Researcher: The target is a GLPGLI family protein from Bergeyella zoohelcum.
Target sequence: MKNTIYLLFLAFCISFNVNAQNVYPLGTSFISLPDKAYLKDLNNELDSYIGKYAAMDNGKIIELNITKHLKVEAPGTANNIYYQDVLRVKVVIKNQQGQLIYENFTHPDDEFKSTFIMPARDTLVFYYSGTNCAVGWGSIFLKKLNATQIQWNYKPESARTEKCPNADLTLYLPQTKDLIFTKQ
Starting binder: EAMSEEDERRAEKIDEELRRAYARAKTKEELQRVFDRFAKKFEDALKNGDPDTAFRLSPFLYRLAEDLRQ

A model of the two together, with the target as the first chain:
Amino acid sequence: MKNTIYLLFLAFCISFNVNAQNVYPLGTSFISLPDKAYLKDLNNELDSYIGKYAAMDNGKIIELNITKHLKVEAPGTANNIYYQDVLRVKVVIKNQQGQLIYENFTHPDDEFKSTFIMPARDTLVFYYSGTNCAVGWGSIFLKKLNATQIQWNYKPESARTEKCPNADLTLYLPQTKDLIFTKQ
Amino acid sequence: EAMSEEDERRAEKIDEELRRAYARAKTKEELQRVFDRFAKKFEDALKNGDPDTAFRLSPFLYRLAEDLRQ
Repeated sequence: MKNTIYLLFLAFCISFNVNAQNVYPLGTSFISLPDKAYLKDLNNELDSYIGKYAAMDNGKIIELNITKHLKVEAPGTANNIYYQDVLRVKVVIKNQQGQLIYENFTHPDDEFKSTFIMPARDTLVFYYSGTNCAVGWGSIFLKKLNATQIQWNYKPESARTEKCPNADLTLYLPQTKDLIFTKQ
Repeated sequence: EAMSEEDERRAEKIDEELRRAYARAKTKEELQRVFDRFAKKFEDALKNGDPDTAFRLSPFLYRLAEDLRQ
């Protein structure tokens, strides 16, 4: 009898903790979240994109290193914040001689990261913050074609450079709808 | 589940509308109105089973949220 009552009390406490943890699946709207809500990868929807990938575009070698990061802070509405499990992408672009043209290591790591998933399309959308003064910012769509290939779709948005009159306007990332990256 | 060509076109129209509204917003108050308008569209899309619209809006709304916090 004592052990049965303890087990029921423990189960009751566990249920309250789960309901109070403010945890939601990745496809949940971030607009309506309570402060400090956690969008968690409960369905293991991110892991299949993890890895190192390469593609060629216009004579340039583009390398992606996609990694998973848990409980990353993000801006919510009305001074709220939320947390999310995300993928981050480190990009290296080299010329045909293998010399470095661009890498995003000198930019905030959070600025090429996943924001929303469409599992029915095998597609993940990323926010790219651009370079200086948001030059090149936009949405990047990665579609998983199979176990080793992802399709890249990116078109930069207009930068709001009124506060950066001398911004370097160079656009580095490949502007394609269908570039295929292959896992190494 | 396959997305129809019509669903893709609808999502692209919303994306273009947001892009134009974002470009026109010059003040923080105007930017907040853009955010509120398209945040509603994002949540309506999720409620109504239109993930293509939600999918296209999400990185832009993230950007707007960052801009408004500065």
Structures here are computed, and the effect of each sequence change is inferred from how a structure prediction model rates the interface, so nothing is measured. Should I prioritize p.Arg56Met with p.Phe60Met when choosing which binders to make? Both sit on the binder's third helix. Arg56 only grazes the target's Phe141, while Phe60 packs against the target's Trp137 and Glu157.

Modeller: No, deprioritize it; predicted binding falls, and the starting binder remains the parent. Met60 still reaches Trp137 and Glu157, but Met56 makes no lasting contact. Methionine lacks phenylalanine's aromatic ring, which may matter beside Trp137, though the pair can't be separated.

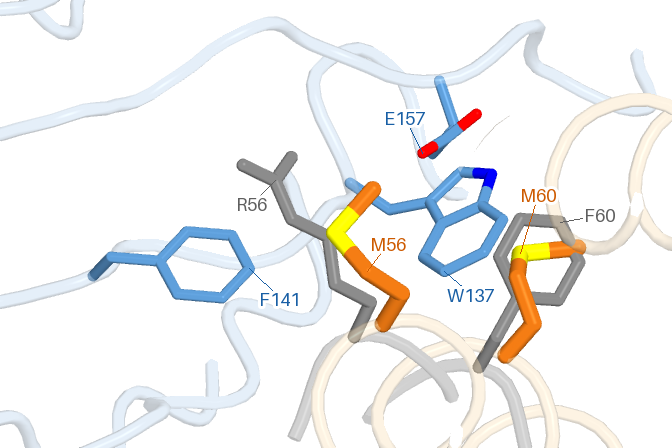
Close-up of p.Phe60Met and p.Arg56Met near the target's Trp137, Phe141 and Glu157, with the old side chains gray, the new ones orange and the target's residues blue. Throughout, dashed lines are the polar contacts of just the one model drawn; only those that persist from model to model count as bonds in the text.

Researcher: Will p.Asp52Glu, p.Ala54Met and p.Phe55Lys let the binder engage the target more strongly? In the parent's third helix, Asp52 forms a salt bridge with the target's Arg121 and Ala54 packs on its Phe116. Phe55 is buried among Phe116, Ile117, Met118, Thr123, Leu124, Val125 and Phe141.

Modeller: No, the prediction is much weaker engagement, and the parent stays. Glu52 keeps the salt bridge and Met54 keeps Phe116, but Lys55 reaches only Met118 and Phe141. A charged lysine probably suits that greasy surface poorly.

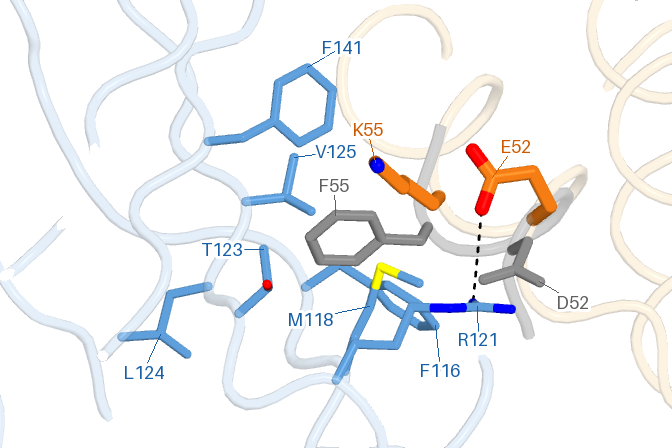
Close-up of p.Phe55Lys and p.Asp52Glu near the target's Phe116, Met118, Arg121, Thr123, Leu124, Val125 and Phe141.

Researcher: I'm working through a panel of designs: does p.Phe42Tyr with p.Phe55Lys make the binder stick better? Phe42, on the second helix, packs against the target's Ser29, Phe30, Ile31 and Phe116. Phe55 has the broad contacts just described.

Modeller: No, it makes predicted binding worse, so the parent is unchanged. Tyr42 keeps all four of its neighbors, whereas Lys55 holds only Phe116, Met118 and Phe141. The charge at 55 is again a plausible cause, although Tyr42 can't be cleared.

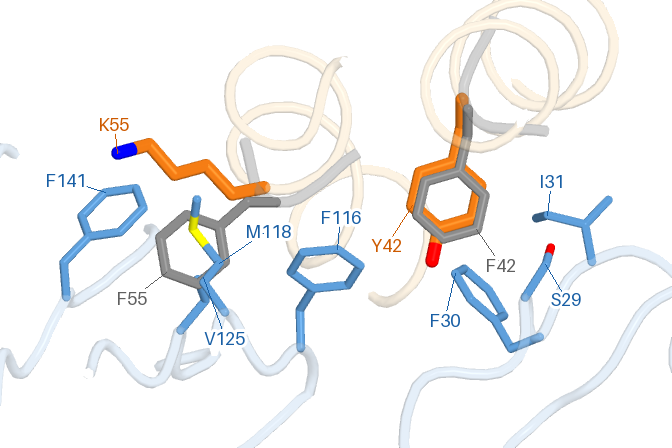
Close-up of p.Phe55Lys and p.Phe42Tyr near the target's Ser29, Phe30, Ile31, Phe116, Met118, Val125 and Phe141.

Researcher: Is the mutant with p.Tyr22Lys, p.Ala39Leu and p.Glu66Leu bad news for binding? Tyr22, on the first helix, packs on the target's Trp137 and Arg160, and its backbone hydrogen-bonds to Arg160. Ala39, on the second, packs on Ile31. Glu66, on the third, hydrogen-bonds to Tyr127 but lies near the like-charged Glu111.

Modeller: Yes, the model expects very bad news, and the parent stays. The whole pose shifts. Lys22 now sits near Arg160, Leu39 still touches Ile31, and Leu66 packs on Pro75 instead of bonding to Tyr127. Two positive charges side by side at Arg160 likely repel, but any of the three replacements could contribute.

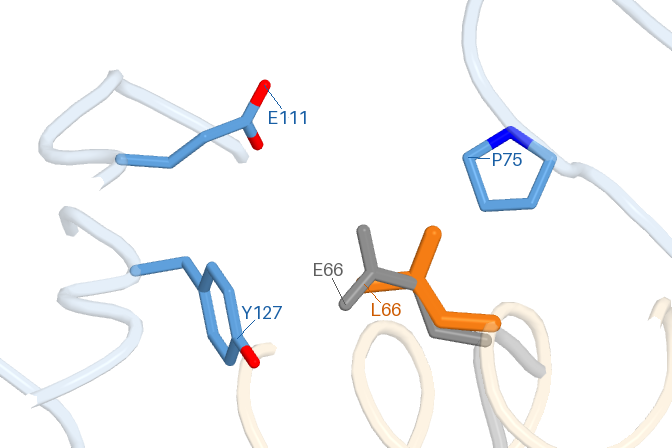
Close-up of p.Glu66Leu near the target's Pro75, Glu111 and Tyr127.

Researcher: Do p.Asp52Tyr, p.Pro59Tyr and p.Arg63Met hurt or help binding? All are on the third helix. Asp52 has its salt bridge with the target's Arg121; Pro59 packs on Val125, Phe126, Tyr127 and Ser139; Arg63 hydrogen-bonds to Tyr127 and packs on it and Trp137.

Modeller: They hurt, by a wide margin in the prediction; the parent stays. The pose moves again. Tyr52 packs on Phe141, Tyr59 packs on Trp137 and hydrogen-bonds to Arg160, and Met63 finds no stable partner. Neither Tyr52 nor Met63 can replace the lost charge, which may be part of the problem.

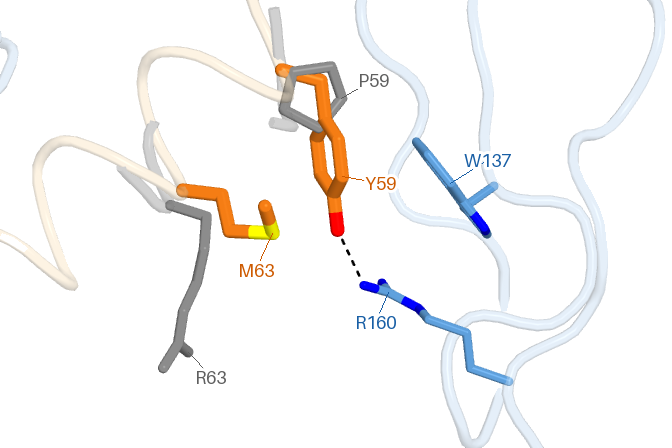
Close-up of p.Pro59Tyr and p.Arg63Met near the target's Trp137 and Arg160, with the old binder laid onto the new pose.

Researcher: Should I prioritize p.Ala23Gly, p.Leu46Ala and p.Phe55Tyr? Ala23, on the first helix, just brushes the target's Arg160. Leu46, on the second, packs on Ser29 and Phe116. Phe55 is the widely packed residue of the third.

Modeller: No, deprioritize it; binding is predicted to fall sharply, and the parent stays. Gly23 still brushes Arg160, Ala46 loses its contacts, and Tyr55 keeps only Phe116, Ile117 and Met118. Alanine is probably too small to fill leucine's place, but the three effects are tangled together.

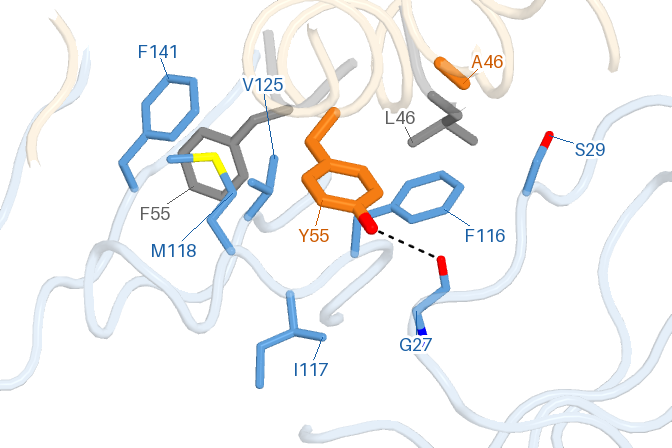
Close-up of p.Phe55Tyr and p.Leu46Ala near the target's Gly27, Ser29, Phe116, Ile117, Met118, Val125 and Phe141.

Researcher: Will p.Glu43Gln, p.Leu46Arg and p.Ala65Ile let the binder engage more strongly? Glu43, on the second helix, hydrogen-bonds to the target's Ser29 and Ser32 and packs on Ser29 and Ile31. Leu46 packs on Ser29 and Phe116, and Ala65, on the third helix, on Pro75.

Modeller: No, less strongly, by the model's estimate; the parent stays. Gln43 keeps Ser32 and Ile31 but loses Ser29. Arg46 packs on Ser29 and hydrogen-bonds to the backbone of Gly27, giving up Phe116. Ile65 gains Phe30 and Thr77 beside Pro75. Swapping a greasy side chain for a charged one at 46 may outweigh that gain.

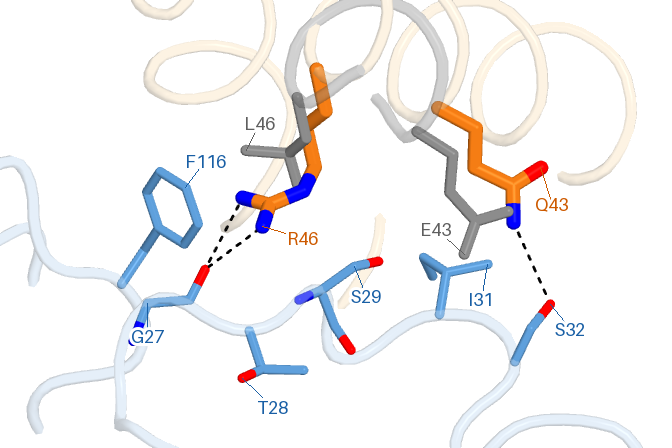
Close-up of p.Leu46Arg and p.Glu43Gln near the target's Gly27, Thr28, Ser29, Ile31, Ser32 and Phe116.

Researcher: Does p.Glu43Thr with p.Asp52Trp and p.Arg63Val make the binder stick better? In the parent, Glu43 bonds to the target's Ser29 and Ser32, Asp52 pairs with Arg121, and Arg63 holds Tyr127 and Trp137.

Modeller: No, predicted binding is much worse, and the parent stays. The model can't settle on a reliable arrangement of the two chains, so there are no new contacts to interpret. Two charged partners, Asp52 and Arg63, are lost at once, which may be why.

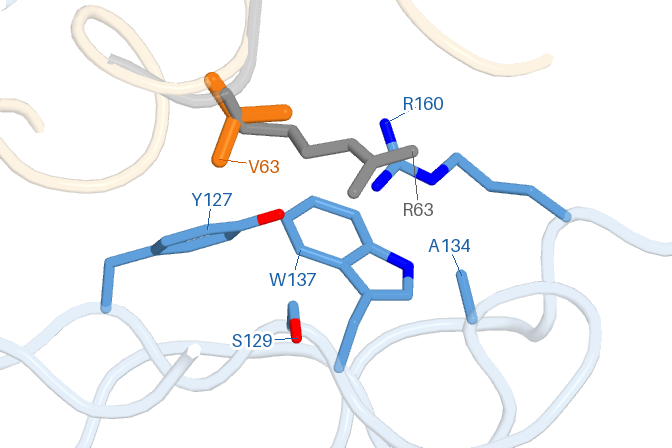
Close-up of p.Arg63Val near the target's Tyr127, Ser129, Ala134, Trp137 and Arg160.

Researcher: Is p.Met3Tyr with p.Leu46Gln bad news for binding? Met3, near the start of the first helix, has no lasting contact with the target. Leu46 packs on Ser29 and Phe116.

Modeller: Yes, bad news in the prediction; the parent stays. Tyr3 merely skims Arg121, and Gln46 has only weak contact with Gly27, Ser29 and Phe116. A polar side chain is probably a poorer match than leucine for Phe116.

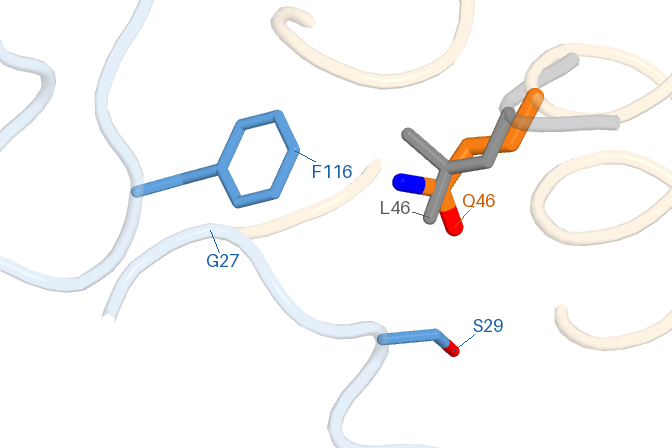
Close-up of p.Leu46Gln near the target's Gly27, Ser29 and Phe116.

Researcher: Do p.Glu43Phe and p.Pro59Val hurt or help? Glu43 hydrogen-bonds to the target's Ser29 and Ser32, and Pro59 packs on Val125, Phe126, Tyr127 and Ser139.

Modeller: They hurt, and the predicted loss is large; the parent stays. Phe43 touches only Ile31. Val59 packs on Phe116, Val125 and Ser139, losing Phe126 and Tyr127. Phenylalanine's side chain can't hydrogen-bond to the two serines as glutamate's does, a likely cost, though Val59 may share the blame.

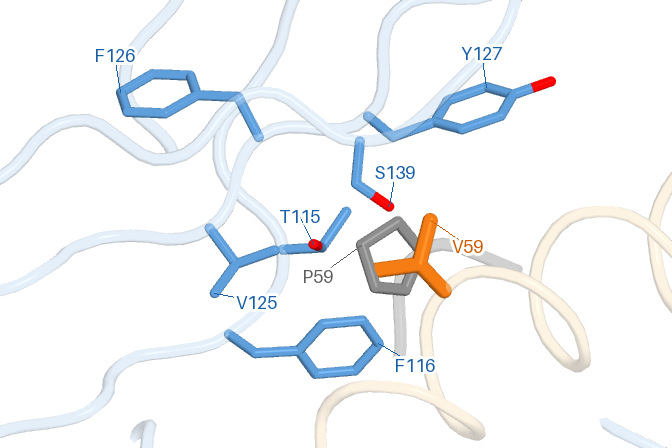
Close-up of p.Pro59Val near the target's Thr115, Phe116, Val125, Phe126, Tyr127 and Ser139.

Researcher: Should I prioritize p.Tyr22Glu with p.Pro59Thr? Tyr22 packs on the target's Trp137 and Arg160, with a backbone hydrogen bond to the latter. Pro59 has the four contacts just listed.

Modeller: No, deprioritize it; binding is predicted to fall, and the parent stays. Glu22 forms a salt bridge with Arg160, and Thr59 hydrogen-bonds to Ser139 while still packing on it and Tyr127. Those gains don't explain the decline. Losing tyrosine's aromatic packing on Trp137 is one possible cost.

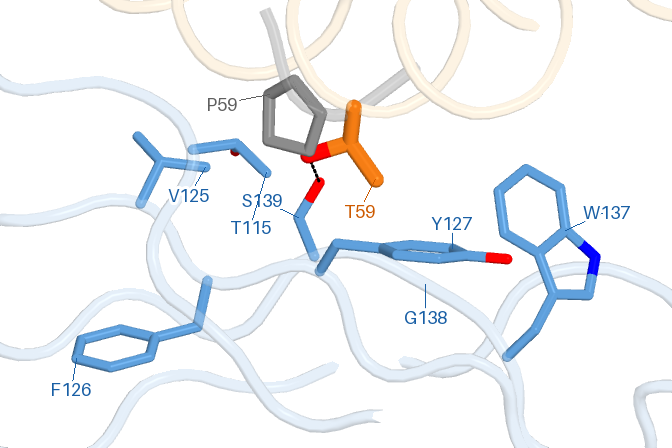
Close-up of p.Pro59Thr near the target's Thr115, Val125, Phe126, Tyr127, Trp137, Gly138 and Ser139.

Researcher: Will p.Asp52Trp with p.Ala54Trp let the binder engage more strongly? Asp52 pairs with the target's Arg121, and Ala54 packs on Phe116.

Modeller: No, less strongly, according to the model; the parent stays. Trp52 has no stable contact, while Trp54 still packs on Phe116. Tryptophan carries no charge to pair with Arg121, which probably counts against it, but the bulk added at 54 is a second suspect.

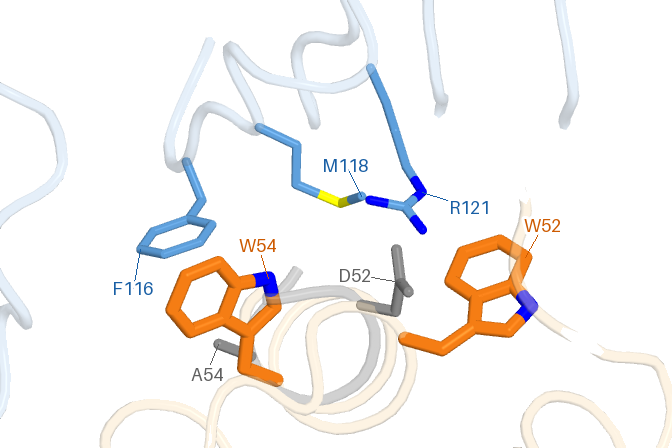
Close-up of p.Ala54Trp and p.Asp52Trp near the target's Phe116, Met118 and Arg121.

Researcher: Does p.Phe55Gln with p.Asp67Glu make the binder stick better? Phe55 packs on seven target residues, from Phe116 to Phe141. Asp67, further along the same helix, has no lasting contact.

Modeller: Yes, predicted binding improves, and this mutant becomes the parent. Gln55 packs only on Met118 and Val125, while Glu67 forms a salt bridge with Arg160. That new charge pairing may help, but the pair was not split, and the contacts lost at 55 would not have suggested a gain.

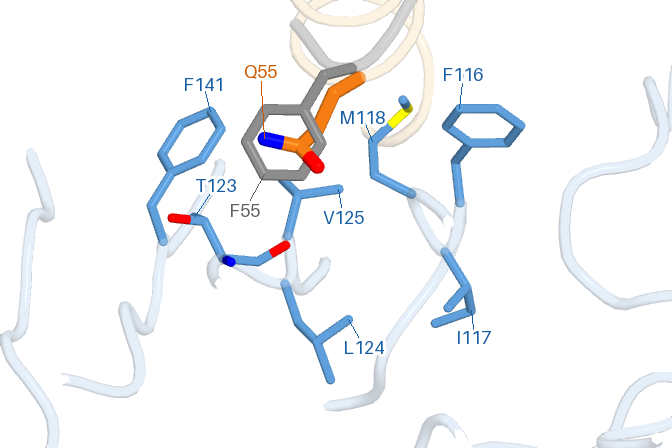
Close-up of p.Phe55Gln near the target's Phe116, Ile117, Met118, Thr123, Leu124, Val125 and Phe141.

Researcher: Working from that new parent, is the mutant with p.Ser4Thr, p.Leu46Ile and p.Ser58Asn bad news? Ser4, on the first helix, has no lasting contact. Leu46 packs on the target's Ser29 and Phe116. Ser58, on the third helix, hydrogen-bonds to Thr115 and packs on Phe30 and Phe116.

Modeller: No, it's good news: binding is predicted to improve, and this mutant becomes the parent. Thr4 lightly touches Arg121, Ile46 keeps both leucine contacts, and Asn58 keeps its bond to Thr115 and packs on it and Phe116. Asparagine is larger than serine yet still polar, which may suit Thr115. No single replacement can claim the gain.

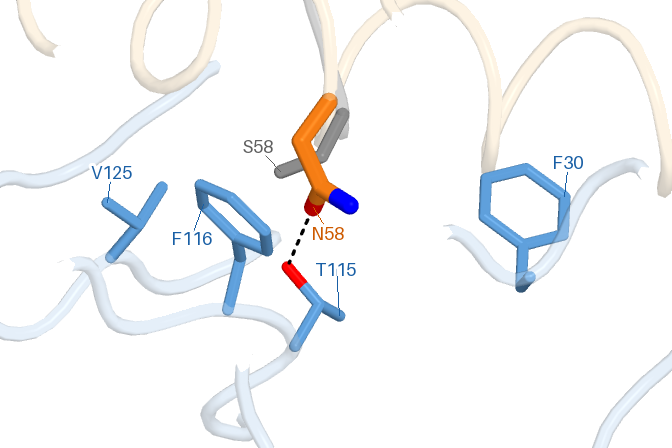
Close-up of p.Ser58Asn near the target's Phe30, Thr115, Phe116 and Val125.

Researcher: Do p.Arg19Lys and p.Leu61Met hurt or help this parent? Arg19, on the first helix, packs on the target's Glu157 and forms a salt bridge with it. Leu61, on the third, packs on Phe30.

Modeller: They hurt, in the model's view; the parent stays. Lys19 keeps the salt bridge but not the packing, and Met61 adds Ile31 to Phe30. Elsewhere, Tyr22 loses a hydrogen bond to Arg160. These mixed changes don't clearly account for the result.

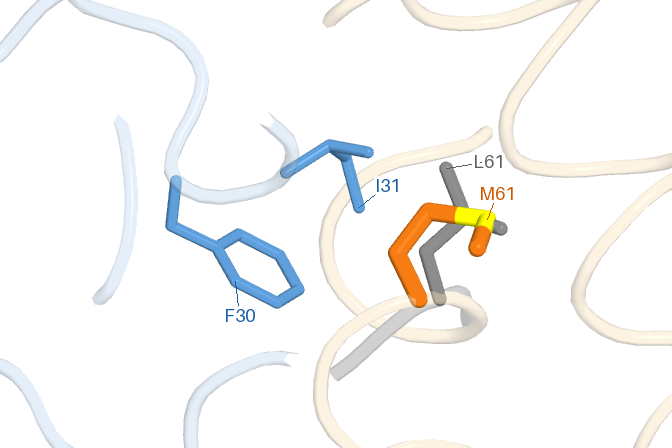
Close-up of p.Leu61Met near the target's Phe30 and Ile31.

Researcher: Should I prioritize p.Tyr22Trp, p.Asn58Leu and p.Glu66Tyr? Tyr22 now packs on the target's Arg160 and hydrogen-bonds to it, through its backbone and otherwise. Asn58 bonds to Thr115, and Glu66 bonds to Tyr127 and packs on it.

Modeller: No, deprioritize it; predicted binding falls steeply, and the parent stays. Trp22 packs on Trp137 and Arg160 without the hydrogen bonds. Leu58 packs on Phe30, Thr115 and Phe116, and Tyr66 turns to Pro75. Leucine's side chain can't hydrogen-bond to Thr115, a probable part of the loss.

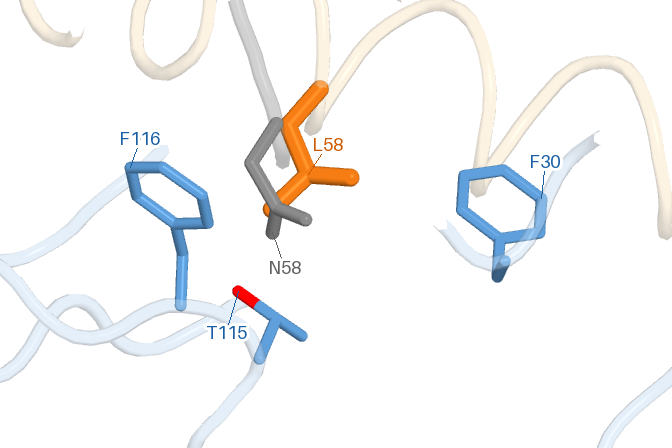
Close-up of p.Asn58Leu near the target's Phe30, Thr115 and Phe116.

Researcher: Will p.Pro59Thr with p.Glu66Asp let the binder engage more strongly? Pro59 packs on the target's Val125, Tyr127 and Ser139 in this parent, and Glu66 holds Tyr127.

Modeller: No, the prediction is weaker engagement, and the parent stays. Thr59 gains a hydrogen bond to Ser139 but loses Val125. Asp66 packs on Pro75 and no longer holds Tyr127. Aspartate has glutamate's charge on a shorter side chain, so reach may be the issue, though Thr59 could also contribute.

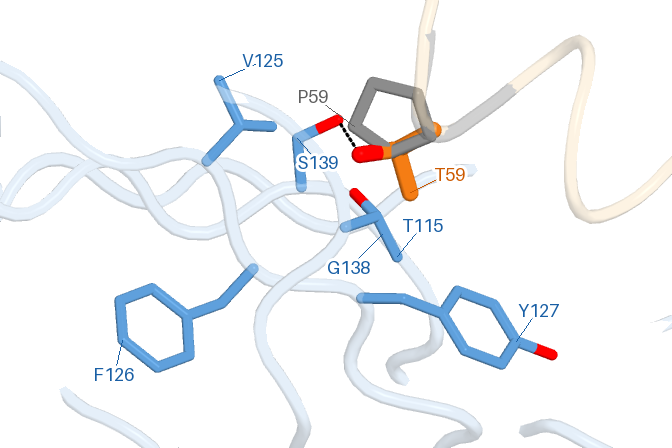
Close-up of p.Pro59Thr near the target's Thr115, Val125, Phe126, Tyr127, Gly138 and Ser139.

Researcher: Does p.Asn58Ile with p.Arg63Tyr and p.Glu66Tyr make the binder stick better? Asn58 bonds to the target's Thr115, Arg63 bonds to Tyr127 and packs on it and Trp137, and Glu66 also bonds to Tyr127.

Modeller: No, it makes predicted binding far worse, and the parent stays. Ile58 packs on Phe30 and Phe116, Tyr63 keeps its packing but not its hydrogen bond, and Tyr66 packs on Pro75. Polar links to Thr115 and Tyr127 disappear together, which plausibly explains much of the drop.

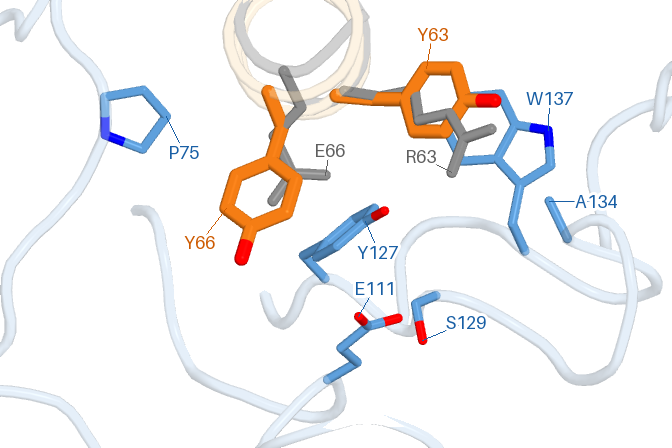
Close-up of p.Arg63Tyr and p.Glu66Tyr near the target's Pro75, Glu111, Tyr127, Ser129, Ala134 and Trp137.

Researcher: Which design is best overall, and what does this target want from a binder?

Modeller: The best is the current parent, which carries p.Ser4Thr, p.Leu46Ile, p.Phe55Gln, p.Ser58Asn and p.Asp67Glu and is predicted to bind better than the starting binder.
Final binder: EAMTEEDERRAEKIDEELRRAYARAKTKEELQRVFDRFAKKFEDAIKNGDPDTAQRLNPFLYRLAEELRQ

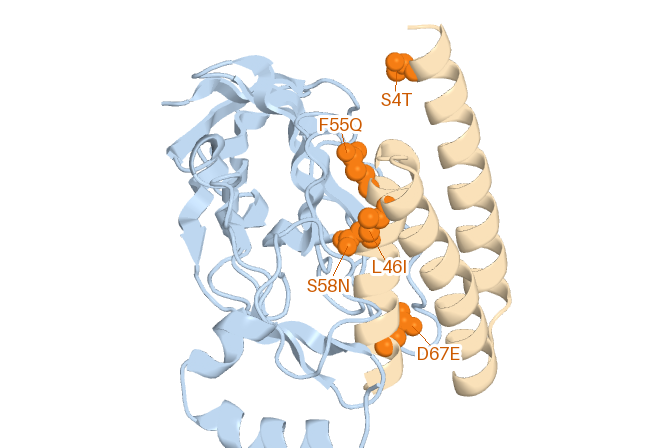
The whole final complex, with the target pale blue, the binder pale orange and the side chains that differ from the start shown as orange spheres.

Modeller: Every mutant combines replacements, so these lessons are what the predictions favor, not proof about single positions. On the second helix, they favor a mid-sized greasy residue at 46, leucine or isoleucine, against the target's Ser29 and Phe116; alanine, arginine and glutamine all appear in weaker mutants. Glu43 is worth keeping for Ser29 and Ser32, and Phe42 for its greasy neighbors.

On the third helix, position 58 seems to want a small polar residue that bonds to Thr115, with asparagine in the best design and leucine and isoleucine in poor ones. Position 55 accepts uncharged glutamine, while lysine appears only in losing mutants. Pro59 is best left alone, since even threonine's extra hydrogen bond never accompanies a gain. Asp52 suits Arg121, Arg63 suits Tyr127 and Trp137, and Glu66 suits Tyr127 despite nearby Glu111; every replacement tried at these three sits in a weaker mutant.

Around the target's Arg160, keep Tyr22 and the acidic Glu67, and avoid adding positive charge. Arg19 is a sensible partner for Glu157. Above all, extra contacts alone are a poor guide: several losing mutants gain some, and the replacement at 55 loses many in a mutant predicted to be better.